The starting design was a 92-residue helical minibinder that laid its second helix across the target, a phosphoribosylpyrophosphate synthetase sequence from Bacteroidota.

Target: MNTLTSCVNKVTKDGYTDNFKVTKEGLYSSQKEKHFKPEEVQVINFYRFEGQSDPADNAIMYVIETAEGQKGILIDAYGPYADEKVNAFIKAVEDINKKVDKSDKKFTA

Starting binder: SDEAKAAEQAIYKALSPDQQEKFRSLVRDFMVMTARKLVKYRNQGIKVSKDDKAAIMLALGDKLADEVKDDPAVASAILRYVRRAAARAARQ

Computed backbone of the complex, before any changes:
């Protein structure tokens, strides 16, 4: 079973070195110091880490690329400490991808 | 332990909605900071024991608590969360 650290290590080697956060203004890139809107973001993959009954073990890591070429990760908890802003942002990205997927584009889960 | 987890969640539920939001943000910061720091050491060839990992986690928790020292309830909540995570890391 992969750990959060081992998955971060793998994606870091592939250039995903930025740390993203979701704020009221969108997806914030630490390296760029700029917010991106859902239409400017592609979720390349995600990894879910399930713990026993420990909230600390319930994490989701999203691997993200922005339209300006930023490559990074967005980490969220799920369960009691989940962030509603993250869930809403990811859903918005997925909804845009579903419109595009009818033509040509794929979203990998 | 189950008792430590229950105490942590009880403290969280007693926080205001704004305090809960700040706590959740700190939990995400802790997860990212811990993972990135451990990856950095691995890439530098530094061996990290389970006790070293716990010490790193506690130090990151202290940094996060200091960032919110104006709100002792939130600072206490994040320290409790981090201490439980670090204790688990030291046992594994």
């Amino acid at each position: 079973m992969n750990t959060l650290t081992s998955c971060v290590n793998k994606v870091t080697k592939d250039g995903y070195t930025d740390n993203f956060k979701v704020t009221k203004e969108g997806l914030y890139s630490s390296q760029k110091e700029k917010h991106f809107k859902p239409e400017e973001v592609q979720v390349i993959n995600f990894y879910r880490f399930e713990g026993q009954s420990d909230p600390a073990d319930n994490a989701i890591m999203y691997v993200i690329e922005t339209a300006e070429g930023q490559k990074g990760i967005l980490i969220d908890a799920y369960g009691p400490y989940a962030d509603e802003k993250v869930n809403a942002f990811i859903k918005a990205v997925e909804d845009i991808n579903k419109k595009v997927d009818k033509s040509d584009k794929k979203f990998t889960a | 332990s189950d008792e430590a987890k229950a105490a942590e969640q009880a403290i969280y539920k007693a926080l205001s909605p704004d305090q809960q939001e700040k706590f959740r943000s700190l939990v995400r910061d802790f997860m990212v900071m811990t993972a990135r720091k451990l990856v950095k050491y691995r890439n530098q060839g530094i061996k990290v024991s389970k006790d070293d990992k716990a010490a790193i986690m506690l130090a990151l928790g202290d940094k996060l608590a200091d960032e919110v020292k104006d709100d002792p309830a939130v600072a206490s909540a994040i320290l409790r969360y981090v201490r439980r995570a670090a204790a688990r890391a030291a046992r594994q």

Binder helix 2 ran over the strands carrying the target's Asn19, Lys21 and Ile75 and reached the target helix around Val8. Residues from binder helices 1, 2 and 4 gathered around the target's Tyr81, and helix 4 also reached its Asp57. All structures and outcomes here were computed, and no affinity was measured. Each variant was made from the best design so far, the baseline, and substitutions always refer to the binder.

The first variant was R36E, in helix 2. Arg36 lay against the target's Val8, Thr17 and Ile73 and hydrogen-bonded to Thr12, Asn19 and the backbone from Tyr16 to Asp18. The substitution left a weaker predicted binder and was dropped. Glu36 only grazed Asn19, probably because a shorter, acidic side chain cannot donate hydrogen bonds to backbone carbonyls as arginine does.

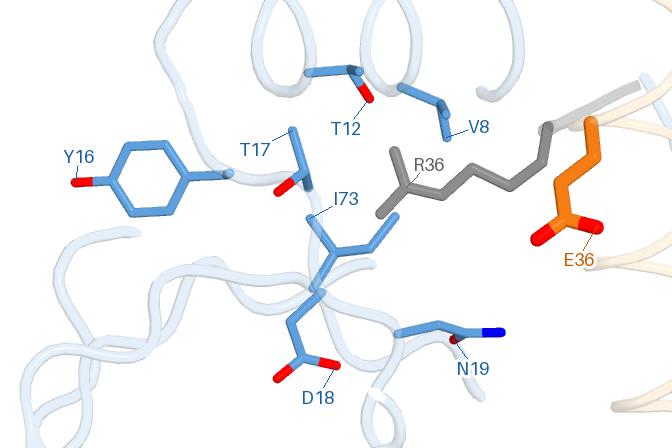
R36E near the target's Thr12, Tyr16 to Asn19 and Ile73, with the old side chain gray, the new one orange and target residues blue. Each close-up shows one of several predicted models, with close polar atoms joined by dashes; the description keeps to bonds found in a majority of the models.

R24V and D29R came together in helix 2, where Arg24 rested on the target's Tyr81 and Asp29 formed a salt bridge with its Lys21. Predicted binding suffered badly, and the pair was discarded. The binder could no longer be placed reliably, so the new contacts are unknown. An arginine facing Lys21 may have been repelled, but valine's shorter reach and lower helix propensity could also have mattered.

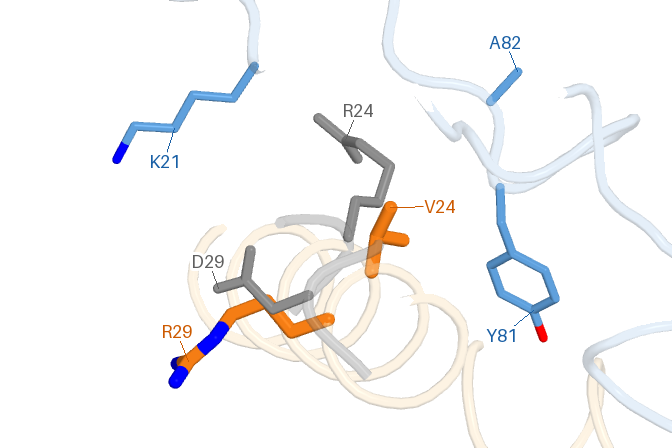
R24V and D29R with the target's Lys21, Tyr81 and Ala82.

R24K alone changed the residue resting on the target's Tyr81. Predicted affinity held level, and the baseline stayed. Lys24 leaned on the same ring, suggesting that either long, basic side chain could serve.

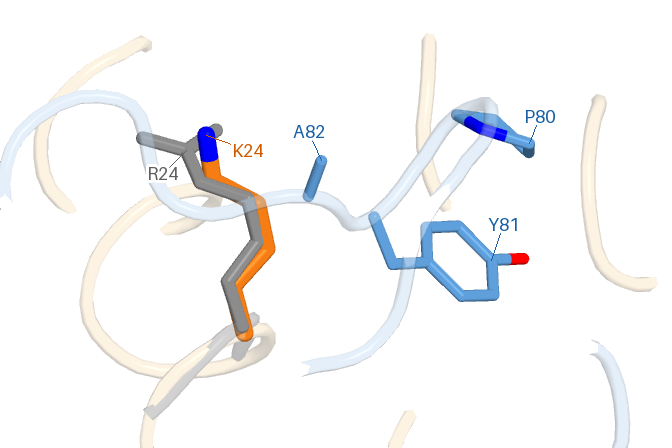
R24K beside the target's Pro80, Tyr81 and Ala82.

V32L enlarged a helix 2 residue that sat against the target's Asn19 and Ile75. It gave an about equally good binder in the prediction and was not kept. Leu32 retained those neighbours and reached Ile73, while binder Ser25 gained a hydrogen bond to the target's Lys21. There was apparently room for leucine, but little reward for filling it.

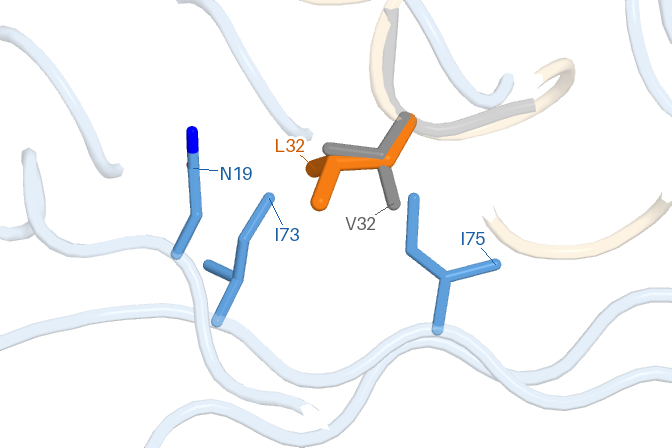
V32L with the target's Asn19, Ile73 and Ile75.

E67Q in helix 3 was paired with A85R in helix 4. Neither original residue had a lasting contact with the target. Predicted binding improved, and this became the baseline. Arg85 formed a salt bridge with the target's Asp57, while Gln67 stayed out of contact. The bridge is the likelier explanation, though neither substitution was tried alone and both made the binder more positive near an acidic loop.

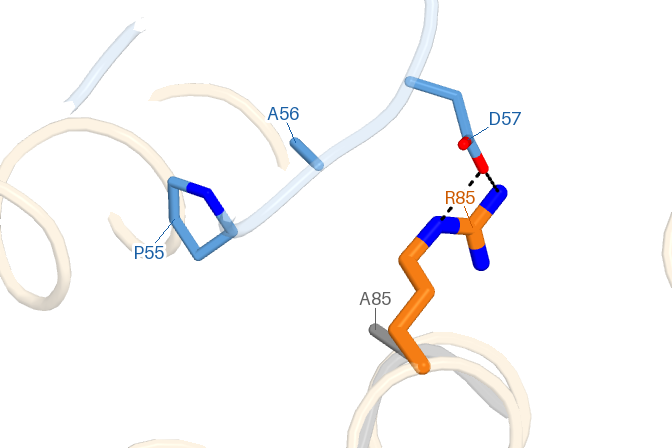
A85R with the target's Pro55, Ala56 and Asp57.

R28Q replaced a helix 2 arginine that lay against the target's Asp76 and Asp83 and formed salt bridges with both. Predicted affinity rose greatly, and the substitution was carried forward. Gln28 hydrogen-bonded to both aspartates and settled against the target's Lys21, which also gained a hydrogen bond from binder Ser25. Binder Met31 shifted its contacts from Ala59 to Asp76. A smaller, neutral amide may have satisfied the acids without putting a positive charge beside Lys21, so salt bridges need not be the best answer to an acidic site.

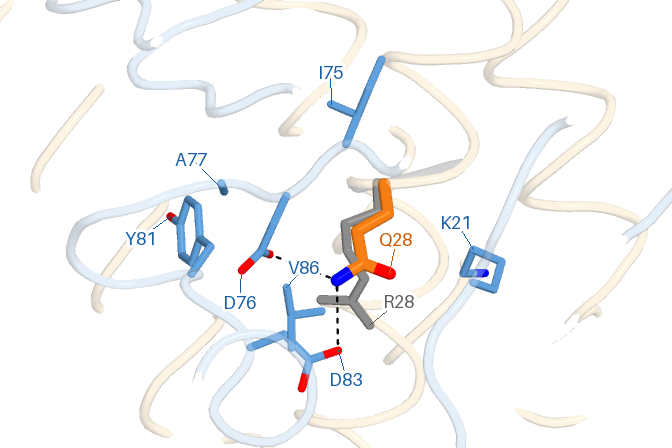
R28Q among the target's Lys21, Asp76 and Asp83.

E8K reversed a charge in helix 1, where Glu8 touched and hydrogen-bonded to the target's Tyr81. This left a weaker predicted binder, so Glu8 stayed. Lys8 formed a salt bridge with the target's Asp54 instead, and binder Gln28, Met31 and Thr34 each lost a contact. The new bridge and some gains elsewhere apparently did not make up for leaving the tyrosine.

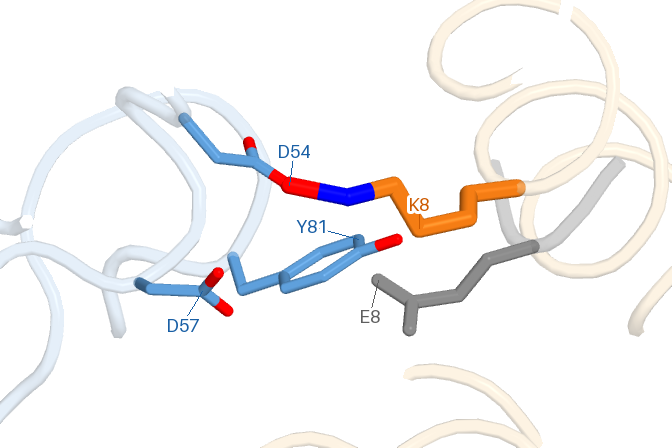
E8K with the target's Asp54, Asp57 and Tyr81.

A59S altered a helix 3 position with no regular target contact. Binding was essentially unaffected in the model, and the baseline was unchanged. Ser59 also stayed clear of the interface, so its hydroxyl presumably had nothing to offer there.

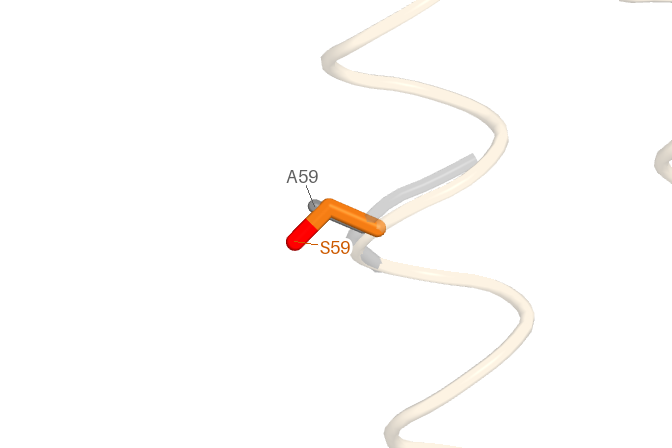
A59S, with no target residue near enough to draw.

E8A was combined with E21Q. Glu8 hydrogen-bonded to the target's Tyr81, and Glu21, in helix 2, formed a salt bridge with its Lys85. Predicted affinity fell, and both were dropped. Ala8 and Gln21 only brushed those partners, although binder Arg84 found a salt bridge to the target's Asp54. Losing the Tyr81 hydrogen bond would fit the E8K result, but the broken bridge to Lys85 could share the blame.

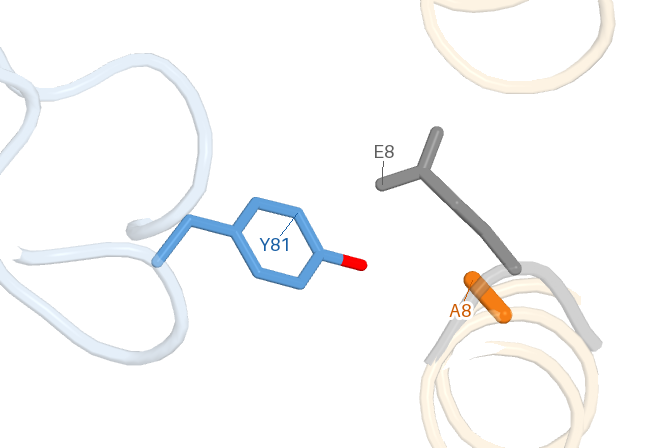
E8A beside the target's Tyr81.

V32A trimmed the side chain lying against the target's Asn19 and Ile75. The result was predicted to bind about as well and was not adopted. Ala32 kept only a faint contact with Ile75. Since alanine, valine and leucine performed alike, packing here seemed to contribute little.

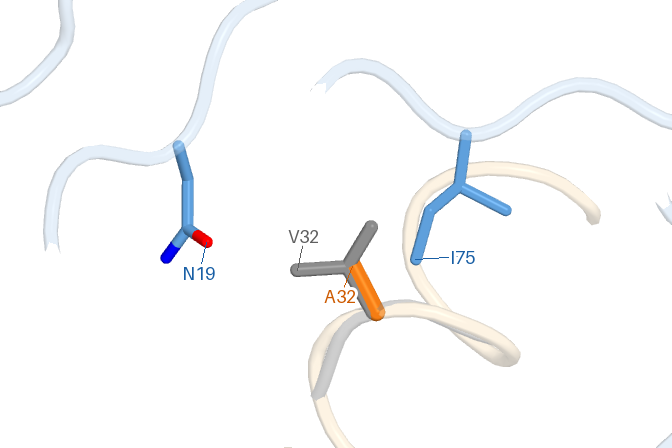
V32A with the target's Asn19 and Ile75.

R88Q removed a helix 4 charge that formed a salt bridge with the target's Asp57 and lay against its Gln52. Predicted binding hardly moved, and Arg88 stayed. Gln88 made no persistent contact, but binder Arg85 added packing against Asp57 and may have covered for the loss.

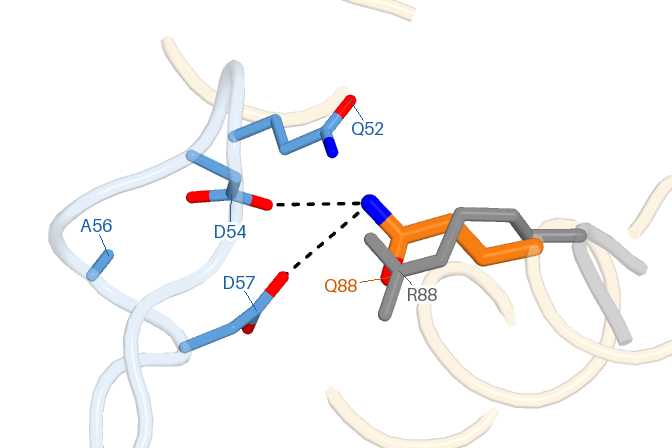
R88Q near the target's Gln52, Asp54, Ala56 and Asp57.

T34I and R36L were tried together in helix 2. Thr34 touched the target's Pro55, while Arg36 held its hydrogen bonds to Thr12, Asn19 and the nearby backbone. Predicted affinity declined, and the pair was set aside. Ile34 still touched Pro55, but Leu36 only skimmed Val8 and Asn19. Leucine's inability to hydrogen-bond is the likelier cause, in line with R36E, though T34I was not tested separately.

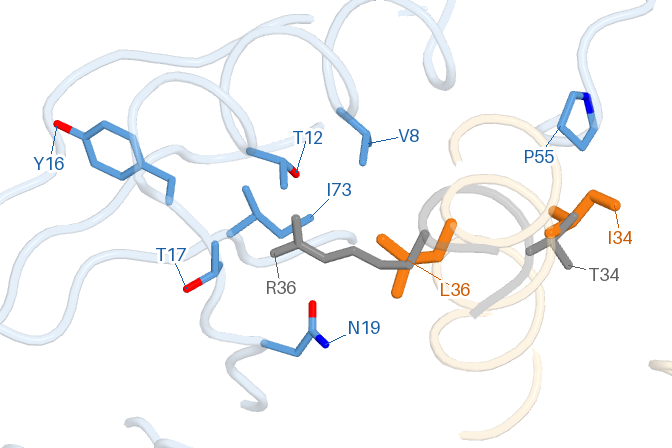
R36L and T34I with the target's Val8, Thr12, Asn19, Pro55 and Ile73.

N43R lengthened a helix 2 residue in marginal contact with the target's Asn9 and Lys13. It left a comparable predicted binder, and the baseline stood. Arg43 brushed those residues and Thr12, probably too loosely to matter.

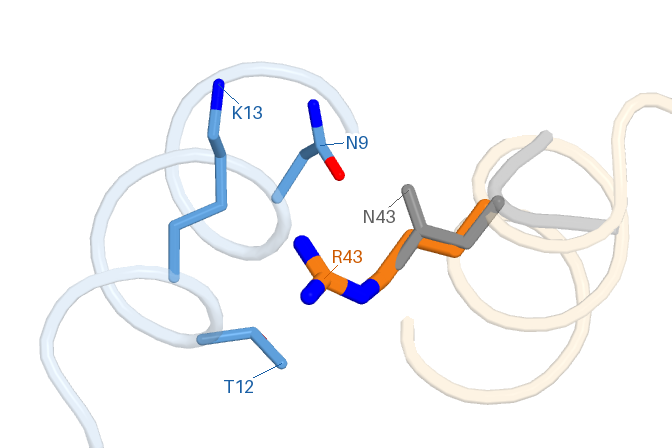
N43R near the target's Asn9, Thr12 and Lys13.

D29W and V32F put two aromatic residues into helix 2, replacing the salt bridge partner of the target's Lys21 and the valine against its Asn19 and Ile75. Predicted binding suffered severely, and neither was kept. Trp29 lay against Lys21, which lost its contact with binder Gln28, and Phe32 spread onto Ile73 and Leu74. More contact thus did not mean a better fit. The lost bridge is a suspect, since the other variant lacking Asp29 also fared very poorly, but crowding by either ring is possible too.

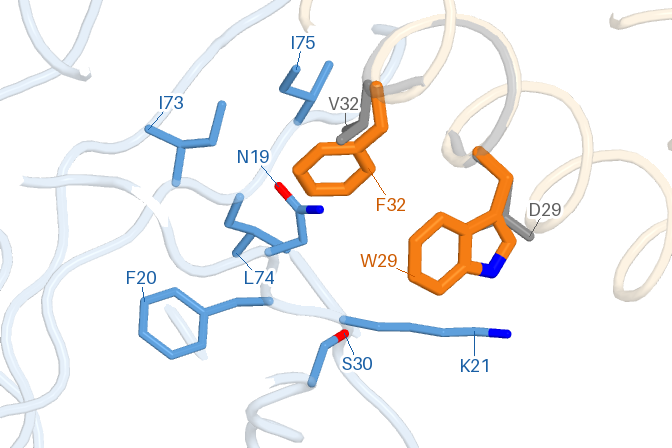
V32F and D29W with the target's Asn19, Lys21 and Ile73 to Ile75.

R42K in helix 2 came with K53H in helix 3. Arg42 grazed the target's Asn9, and Lys53 formed a salt bridge with its Asp54. Predicted affinity was retained, with no change of baseline. Lys42 remained peripheral, and His53 touched and hydrogen-bonded to Asp54, which may have been an adequate replacement for the bridge.

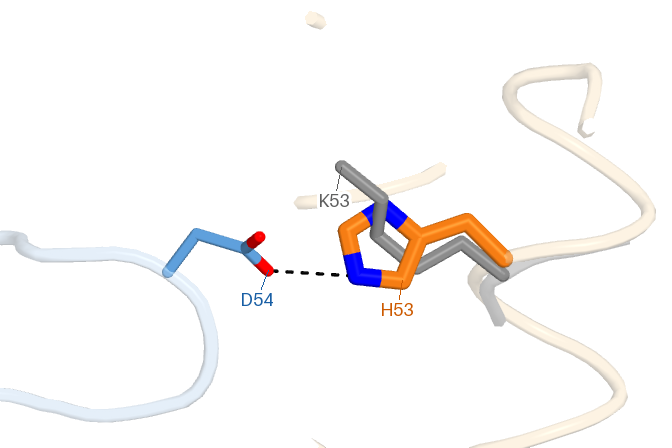
K53H beside the target's Asp54.

Y81M replaced the binder's own Tyr81, in helix 4, which rested against the target's Tyr81. The variant was predicted to bind about equally well and was not carried forward. Met81 had no consistent target contact, and binder Lys53 let go of Asp54, while binder Phe30 and Arg85 gained contacts with the target's Pro55. Either the tyrosine pairing was worth little or these gains offset the losses.

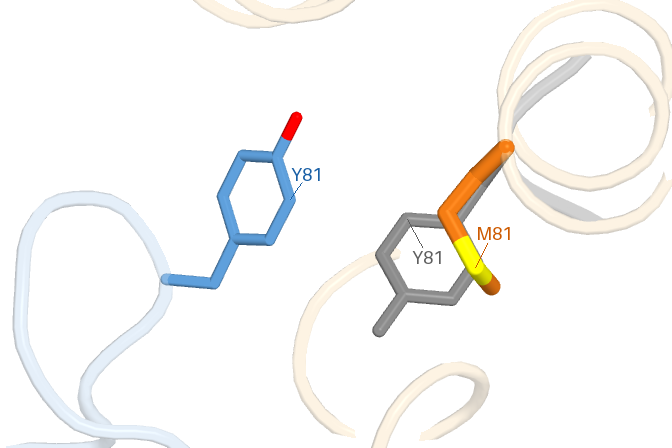
Y81M beside the target's Tyr81.

A4D, at a helix 1 position out of contact with the target, was paired with R36Q, at the arginine bonded to the target's Thr12, Asn19 and neighbouring backbone. Predicted binding weakened, and both were dropped. Asp4 made no lasting contact, and Gln36 kept only the hydrogen bond to Asn19. An effect of A4D cannot be excluded, but glutamine probably lacked the reach and donor groups to replace arginine.

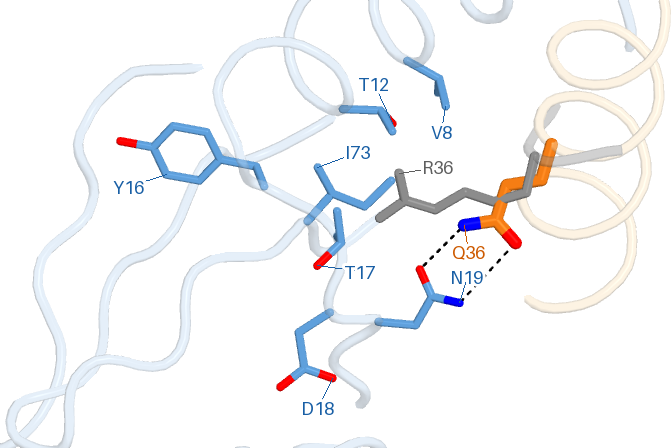
R36Q with the target's Val8, Thr12, Tyr16 to Asn19 and Ile73.

Q28L exchanged the glutamine that touched the target's Lys21 and hydrogen-bonded to its Asp76 and Asp83 for a hydrophobic residue of similar size. Predicted affinity fell sharply, so Gln28 stayed. Leu28 lay against Asp76 and Ala77 without those hydrogen bonds, and binder Met31 lost contact with both residues. Covering a carboxylate without giving it a partner is costly, which suggests that glutamine's advantage over arginine was more than a matter of size or lost charge.

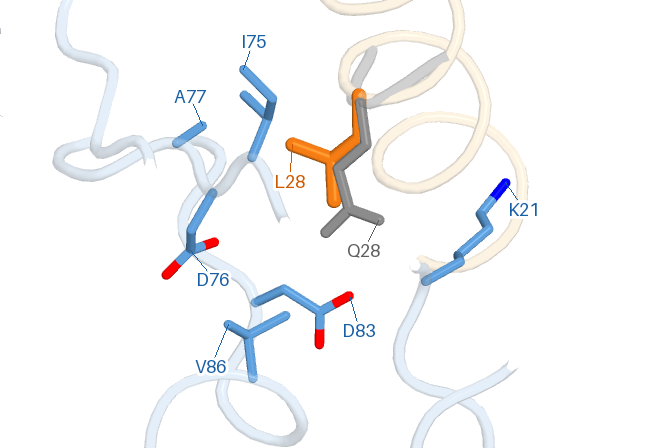
Q28L among the target's Lys21, Asp76, Ala77 and Asp83.

The best design overall carried R28Q, E67Q and A85R. It was predicted to bind far better than the start, with a confidently modelled interface.

Final binder: SDEAKAAEQAIYKALSPDQQEKFRSLVQDFMVMTARKLVKYRNQGIKVSKDDKAAIMLALGDKLADQVKDDPAVASAILRYVRRRAARAARQ

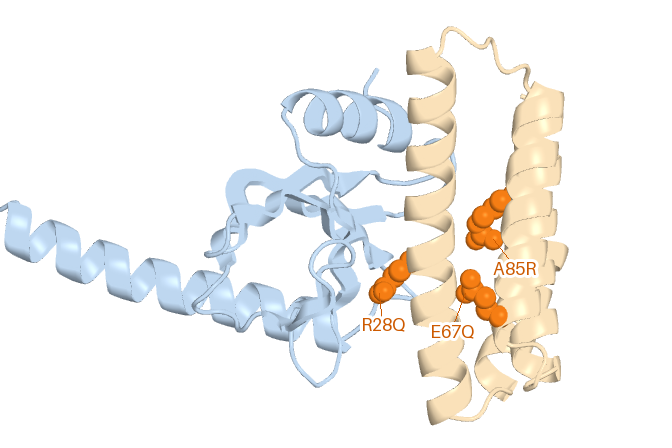
The final complex, with the target pale blue, the binder pale orange and side chains that differ from the start shown as orange spheres.

For this target, the predictions favored a helix with well-matched polar side chains. The clearest preferences were glutamine at binder position 28, bonding to the target's Asp76 and Asp83 beside Lys21, and arginine at 36, reaching Thr12, Asn19 and the backbone between them. They also favored Glu8 against the target's Tyr81. On the weaker evidence of paired substitutions, they supported Asp29 opposite the target's Lys21, Arg85 opposite its Asp57, and possibly Glu21 opposite its Lys85. Binder Met31, Ala35, Leu38 and Val39 supplied nonpolar contact along the helix, though they were never varied.

Position 32 accepted alanine through leucine, 24 accepted lysine, and the substitutions at 42, 43, 53, 59, 81 and 88 made little predicted difference. The predictions argued against leucine or arginine at 28, shorter side chains at 36, lysine at 8, and the combinations of aromatics at 29 and 32 or valine at 24 with arginine at 29.